The binder covers a patch on a PemK/MazF family toxin from Bacteroidota, part of a type II toxin-antitoxin system. The patch is mostly loops, with a little helix and strand, and mixes acidic side chains with hydrophobic ones. All structures and binding effects here are computed, and none has been tested experimentally.

The target: MINQRDIVEVVFDQDFGGNHPAIVISNKLVQEIEGYFVCVMMTSRNHNDEFSFVITDDMVINPMNREHCEARCHLIQFVPTDAIIANNHNNQLKLNSFKDLIRKINDSTFSTEEL

The starting antibody Fv: VH: QVQLQQSGADLVRPGASVKLSCTASGFSFRGQYMHWVKQRPEQGLEWIGRIEILLGKIKYAPKFQDKATLTADTSSNTAYLQLSSLTSEDTAVYYCGRGFFLRSWGQGTTLTVSS VL: DIVMTQSQKLMSTSVGDRVSITCKASQILNILVAWYQQKPGQSPKPLIYLASKRDTGVPDRFTGSGSGTDFTLTINNVQSDDLADYFCLQLFVYPLTFGAGTKLELK

Computed backbone of the complex, before any changes:
């Protein structure tokens, strides 16, 4: 069972041999109806741009103890639930940090363009 | 629980076409990857291709790209393998398999191509 | 295409023994390897996925290991019911490719 806010390792369809960390952002209704989930990709690279959501150890249930960790708020993927290869640490973004992530995604990617 | 029921054995003449079926039982058919695999005693197991049901995306092994056509019908929970221009080399058992990691298999369909 | 080599086509063993079936990839893979058991007249049965994870209902005596190019299926305490062909599969890159199989028989 995949839960919202879970940090997972996923195999992406178009690069079948590639796996990447991601945060589950969709709720269970998406998973129940489609057999898929929506996630945002994570990276250890420091981009320091408008799409960077920096994740610190106090934002997650299990400290990752990494020099840098961020979600790429514009790199949103729709993946089948059985493409998950690891949830080895049962790790999850804490609720308040998750709300901040969703706000950042909305503001950086889905805000309405003014003309 | 999803189960895979394949169509019965078929005897066909060279040059004909055949369409093999694989019916899934369960709500999650839409969110599935469906694979097809050919088995001959001397050639072993050969992956033909897979279809991502929800998005209709298909990948073929290069040697089957001009031989096989994968389709699916979500209203009947059925995946299809069509084989064209049949020769004796197409005599084999054909399996459907379910899931991104191919973790469920149908019972197989024996195809015999004979004059 | 990635070639998956199972160098031992046939292995003879006795009940209670420990058997290791190997599969070597022609290039470095991640853990995207699966193992299947097939008995005569039956479809392949999934045993191991992601190199080391047992499928549902697979006994603990079946274990998978490896990464990179060398992958191993180990059967501890072999039972007479374990007579079968065993195949590896790589799911790292298309086209997906199977090993040629290793037949396990009892003495």
């Amino acid at each position: 069972m995949i839960n919202q806010r879970d940090i997972v390792e996923v195999v992406f369809d178009q690069d079948f041999g590639g796996n990447h960390p991601a945060i589950v952002i969709s709720n269970k209704l998406v998973q129940e109806i489609e057999g898929y989930f929506v996630c945002v990709m994570m990276t250890s690279r420091n981009h320091n741009d408008e799409f960077s959501f920096v994740i610190t150890d106090d934002m997650v249930i299990n400290p990752m103890n990494r020099e840098h960790c961020e979600a790429r708020c514009h790199l949103i993927q729709f993946v089948p639930t059985d493409a998950i290869i690891a949830n080895n640490h049962n790790n999850q973004l804490k609720l308040n940090s998750f709300k901040d992530l969703i706000r950042k995604i909305n503001d950086s990617t889905f805000s309405t363009e003014e003309l | 629980q999803v189960q895979l029921q394949q169509s019965g054995a078929d005897l066909v003449r060279p040059g004909a076409s055949v369409k093999l079926s694989c019916t899934a039982s369960g709500f999650s058919f839409r969110g599935q990857y469906m694979h097809w695999v050919k088995q001959r005693p001397e050639q072993g197991l050969e992956w033909i291709g897979r279809i991502e049901i929800l998005l209709g995306k298909i990948k073929y092994a290069p040697k089957f790209q001009d031989k096989a056509t994968l389709t699916a019908d979500t209203s009947s929970n059925t995946a299809y393998l069509q084989l064209s221009s049949l020769t004796s080399e197409d005599t084999a058992v054909y399996y459907c398999g379910r899931g991104f990691f191919l973790r469920s298999w149908g019972q197989g369909t024996t195809l015999t191509v004979s004059s | 295409d990635i070639v998956m080599t199972q160098s031992q086509k046939l292995m003879s063993t006795s009940v209670g023994d420990r058997v290791s079936i190997t599969c070597k990839a022609s290039q470095i893979l991640n853990i995207l390897v699966a193992w299947y058991q097939q008995k005569p007249g039956q479809s392949p049965k999934p045993l191991i996925y992601l190199a080391s994870k047992r499928d549902t209902g697979v006994p603990d005596r079946f274990t998978g290991s490896g990464s990179g190019t060398d992958f191993t299926l180990t059967i501890n305490n072999v039972q007479s019911d374990d007579l079968a062909d065993y195949f590896c599969l790589q799911l790292f890159v298309y086209p997906l490719t199977f090993g040629a199989g290793t037949k396990l028989e009892l003495k």

Binder residues are marked heavy or light and numbered sequentially along each chain. Each design modifies the parent, the best design so far.

## Heavy R30G/light Y94T

Does heavy R30G/light Y94T make this a weaker binder? Yes, it is predicted to be much weaker. In the parent, heavy R30 only grazes target E34, as light Y94 does target D13. The variant cannot be placed reliably on the target, and such faint contacts do not explain so large a loss.

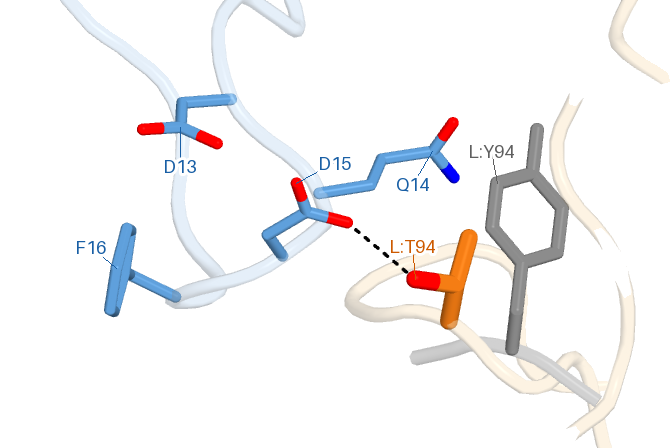
Light Y94T near target D13 to F16, with the old side chain gray, the new one orange and the target's residues blue. These views use one predicted model apiece and draw its polar contacts as dashes; some don't hold up in repeat predictions, and the text doesn't count them.

## Heavy G99H/F101K

Does heavy G99H/F101K help or harm? It harms predicted binding badly. In CDR-H3, heavy G99 brushes target D82, while heavy F101 rests against target A83 and I85. No dependable complex emerges afterward. Histidine may crowd the loop, or lysine's charge may sit poorly on that hydrophobic surface.

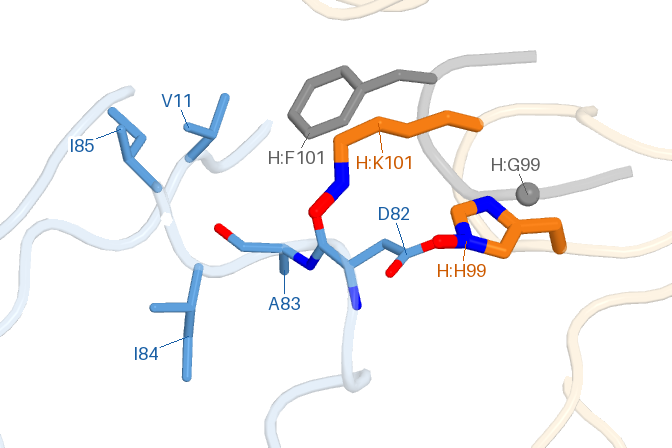
Heavy G99H/F101K beside target V11 and D82 to I85.

## Heavy F100I/light K53I

Is heavy F100I/light K53I an upgrade? No, a predicted downgrade. Heavy F100 lies against target V11, D82 and A83 and makes a backbone hydrogen bond to D82, whereas light K53 only skims target I85 and A86. Losing the ring is a plausible cause, but the variant's placement is uncertain and neither substitution is tested alone.

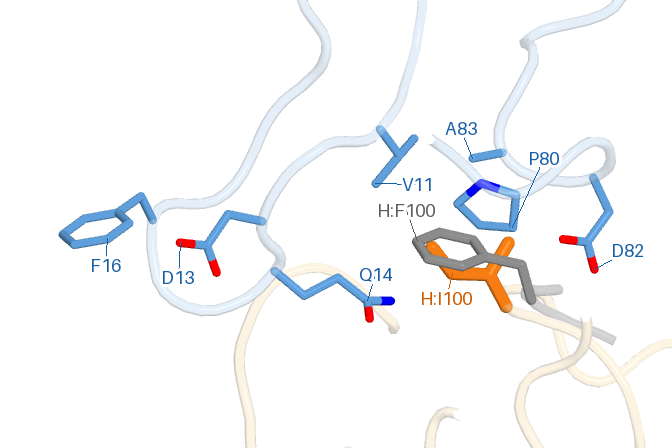
Heavy F100I among target V11, P80, D82 and A83.

## Heavy F100P/light L32Y

Would we expect heavy F100P/light L32Y to bind less well than the parent? Yes, far weaker binding is expected. Both original side chains touch target V11, and the variant finds no convincing fit. Proline constrains the backbone and lacks an amide hydrogen, while tyrosine may be too bulky for the leucine's place.

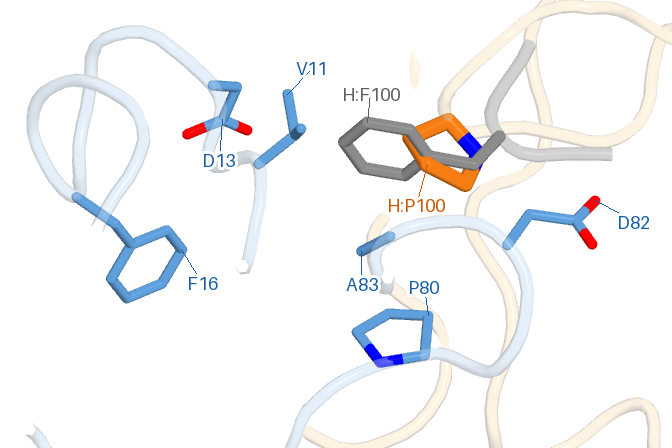
Heavy F100P with target V11, F16, D82 and A83.

## Heavy F100L

What's the likely effect of heavy F100L? No real change is predicted, so the parent stays. Leucine keeps the backbone hydrogen bond to target D82 and the packing against A83, but loses the packing against V11 and D82. Heavy F101 also loses target A83. An aromatic ring therefore seems optional at heavy 100 if a suitable hydrophobic side chain replaces it.

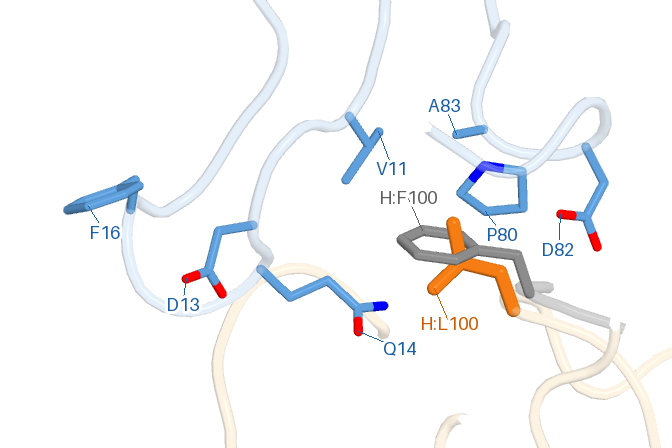
Heavy F100L facing target V11, D82 and A83.

## Heavy R30N/light L50I

Does heavy R30N/light L50I weaken binding? Yes, the modelled binding is weaker. Heavy R30 just reaches target E34 in the parent, and light L50 in CDR-L2 leans on target I85. Asparagine removes a positive charge and isoleucine moves a branch closer to the backbone. Either could matter, but there is no trustworthy structure to consult.

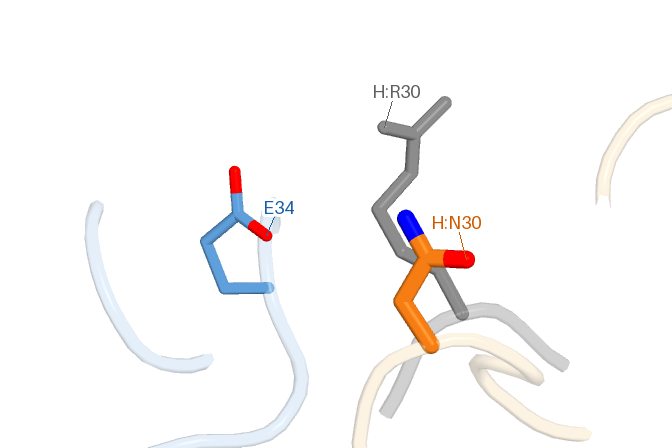
Heavy R30N next to target E34.

## Heavy R30S/G31S/L54V/light L32N

Does heavy R30S/G31S/L54V/light L32N help or harm? It does great harm to predicted binding. Heavy R30 and G31 sit loosely by target E34, heavy L54 covers target E34, Y36 and F78, and light L32 meets target V11. The new arrangement is unresolved, though shortening one leucine and making the other polar could cost hydrophobic contact.

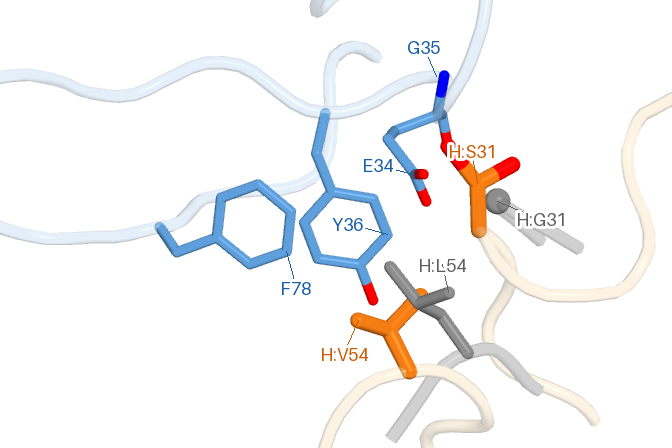
Heavy G31S/L54V near target E34, G35, Y36 and F78.

## Heavy F100D

Is heavy F100D an upgrade? No, it is a steep predicted downgrade. The variant has no reliable placement, but in the parent's geometry aspartate would face hydrophobic target V11 and A83 and acidic D82. Since leucine is tolerated here, the likely problems are lost hydrophobic bulk and charge repulsion.

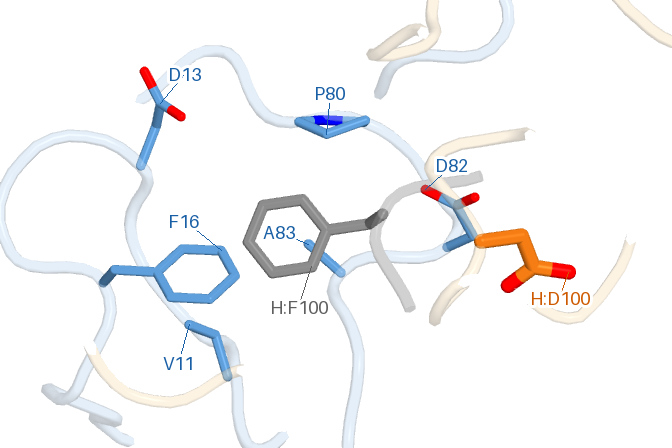
Heavy F100D overlaid on the parent's pose, with target V11, D82 and A83.

## Heavy G31K/light F92Y

Would we expect heavy G31K/light F92Y to bind less well? No, better binding is expected, and this becomes the parent. Where glycine hardly touched, heavy K31 lies along target E34 and G35 and hydrogen bonds to the backbone of E32 and I33. Lysine suits this acidic stretch and can donate hydrogen bonds to its carbonyls. Light Y92 keeps the contact with target G17 and adds G18.

Elsewhere, light V93 gains target G17, heavy L54 loses target E34, and heavy F100 gains target P80 but loses its hydrogen bond to D82. Either substitution, or both, could drive the improvement.

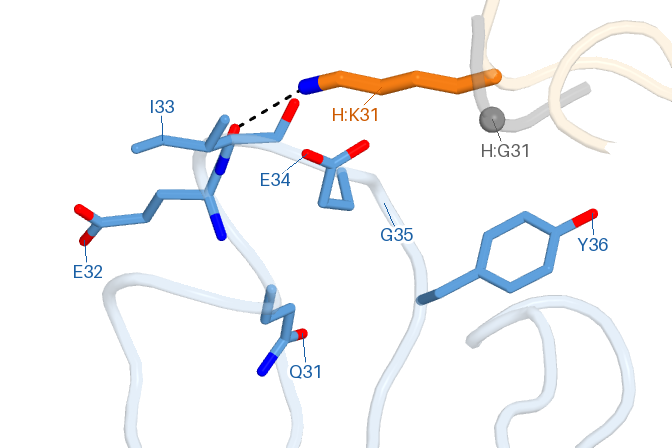
Heavy G31K alongside target Q31 to Y36.

## Heavy Q32K/Y33H/light V93I/Y94L

What's the likely effect of heavy Q32K/Y33H/light V93I/Y94L? A gain in predicted binding, so all four carry forward. Heavy K32 settles against target D82, which glutamine only brushed, perhaps helped by their opposite charges. Heavy H33 largely gives up tyrosine's contact with target P80. Light I93 adds target D15 to F16 and G17, while light L94 keeps the packing and backbone pairing with target Q14 but loses tyrosine's additional hydrogen bond.

Heavy R50 now hydrogen bonds to target Q14, heavy L54 regains target E34, and heavy F100 trades target P80 for its earlier bond to D82. No single substitution can claim the gain.

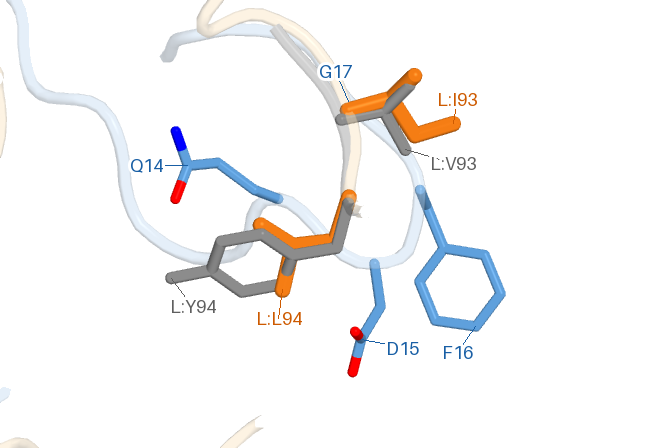
Light V93I/Y94L along target Q14 to G17.

## Heavy K31E/K59F/light N30I/L91F

Does heavy K31E/K59F/light N30I/L91F make a weaker binder? Yes, far weaker by prediction. In the parent, heavy K31 lies on target E34, heavy K59 forms a salt bridge with target D15, light N30 hydrogen bonds to target N19, and light L91's backbone bonds to target Q14. The variant yields no credible complex. Reversing a charge beside a glutamate and removing two polar partners could all contribute.

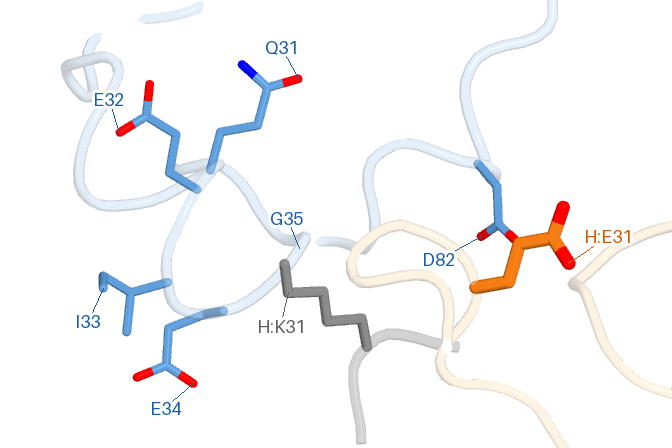
Heavy K31E overlaid on the parent's pose, near target E32, E34 and D82.

## Light L91Q

Does light L91Q help or harm? It helps predicted binding and joins the parent. Both leucine and glutamine make a backbone hydrogen bond to target Q14, so the contacts do not explain the gain. A polar side chain may simply suit this part of CDR-L3.

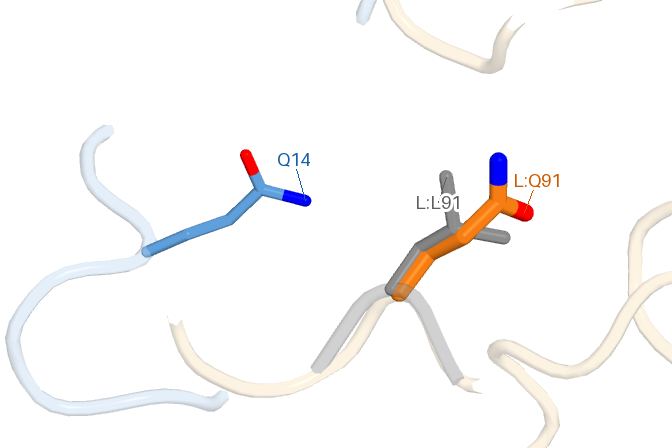
Light L91Q beside target Q14.

## Light L32G

Is light L32G an upgrade? No, it is modelled as a downgrade. Leucine sits against target V11, whereas glycine makes no consistent contact. Light I31 picks up target V11, but light N30 loses its hydrogen bond to target N19 and light Y92 loses target G18. The leucine apparently helps position its neighbours too.

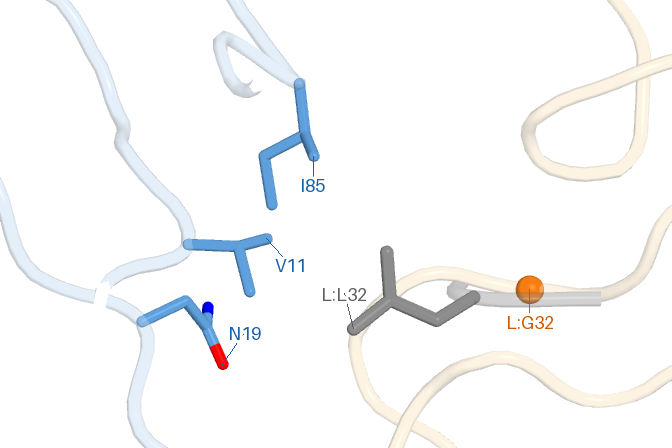
Light L32G with target V11, N19 and I85.

## Heavy R30Y/F101N

Would we expect heavy R30Y/F101N to bind less well? Yes, a large loss is expected. Heavy Y30 keeps arginine's hydrogen bond to the target I33 backbone, but not the salt bridge this parent makes with E34. Heavy N101 exchanges packing against target V11, A83 and I85 for a hydrogen bond to the D82 backbone.

Heavy K31 gains a bond to the target I33 backbone, while heavy L54 and light Y92 lose target E34 and G18, respectively. The new hydrogen bonds seem poor compensation for the lost packing and charge pairing.

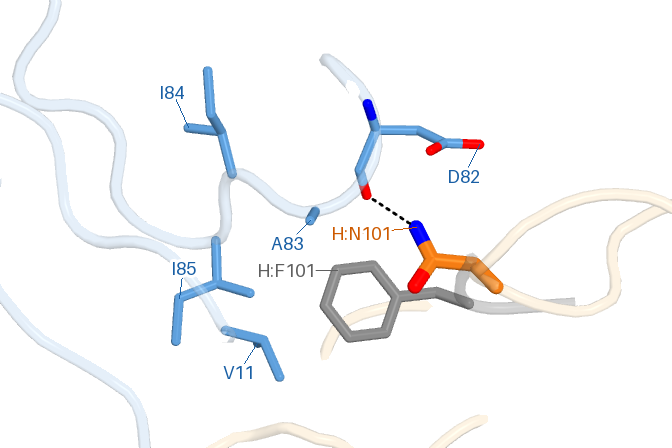
Heavy F101N near target V11 and D82 to I85.

## Heavy K31Q/E52H/L54F/F100Y

What's the likely effect of heavy K31Q/E52H/L54F/F100Y? A severe loss in predicted binding. Heavy K31 gives up its charge near target E34, and heavy E52, which hydrogen bonds to target Y36, is replaced. Heavy L54 and F100, already in contact with the target, both grow. With the variant's position unclear, crowding is only one possible cause.

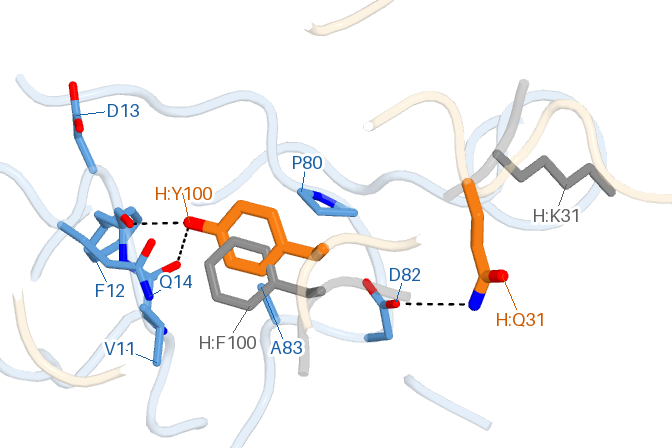
Heavy K31Q/F100Y with target V11, Q14, D82 and A83.

## What this target wants

The best design is the one made by adding light L91Q. It carries heavy G31K/Q32K/Y33H and light L91Q/F92Y/V93I/Y94L, and is predicted to bind far better than the start.

Its sequence: VH: QVQLQQSGADLVRPGASVKLSCTASGFSFRKKHMHWVKQRPEQGLEWIGRIEILLGKIKYAPKFQDKATLTADTSSNTAYLQLSSLTSEDTAVYYCGRGFFLRSWGQGTTLTVSS VL: DIVMTQSQKLMSTSVGDRVSITCKASQILNILVAWYQQKPGQSPKPLIYLASKRDTGVPDRFTGSGSGTDFTLTINNVQSDDLADYFCLQQYILPLTFGAGTKLELK

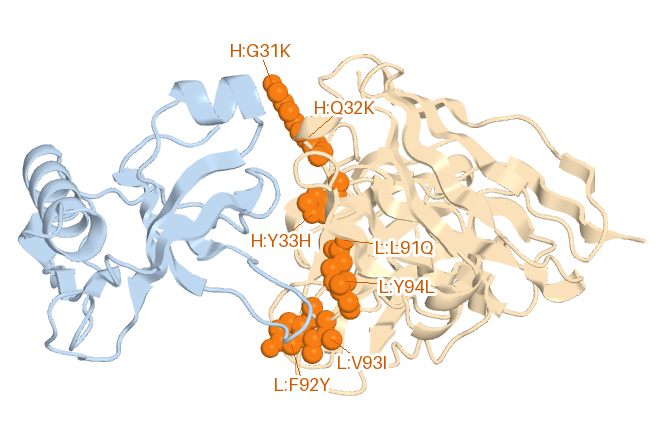
The final complex, with the target pale blue, the binder pale orange and side chains that differ from the start as orange spheres.

The predictions favor hydrophobic cover over target V11, A83 and I85, supplied by heavy F100 and F101 and light L32 and L50. Leucine also serves at heavy 100 in the starting design. Heavy L54 and L55 cover target Y36 and F78, with heavy E52 adding a hydrogen bond to that tyrosine.

They also favor positive side chains facing the target's acids: heavy R30 and K31 at target E34, heavy K32 at target D82, and heavy K59 at target D15. Along the target loop from Q14 to N19, light Y92, I93 and L94 provide packing, while heavy R50, light N30 and the backbones of light Q91 and L94 provide hydrogen bonds. Glutamine is preferred to leucine at light 91.

The clearest things to avoid are aspartate at heavy 100 and glycine at light 32, each predicted to weaken binding on its own. Combined substitutions argue more tentatively against making heavy 101 polar, replacing heavy R30 or L54, or removing the positive charge at heavy 31.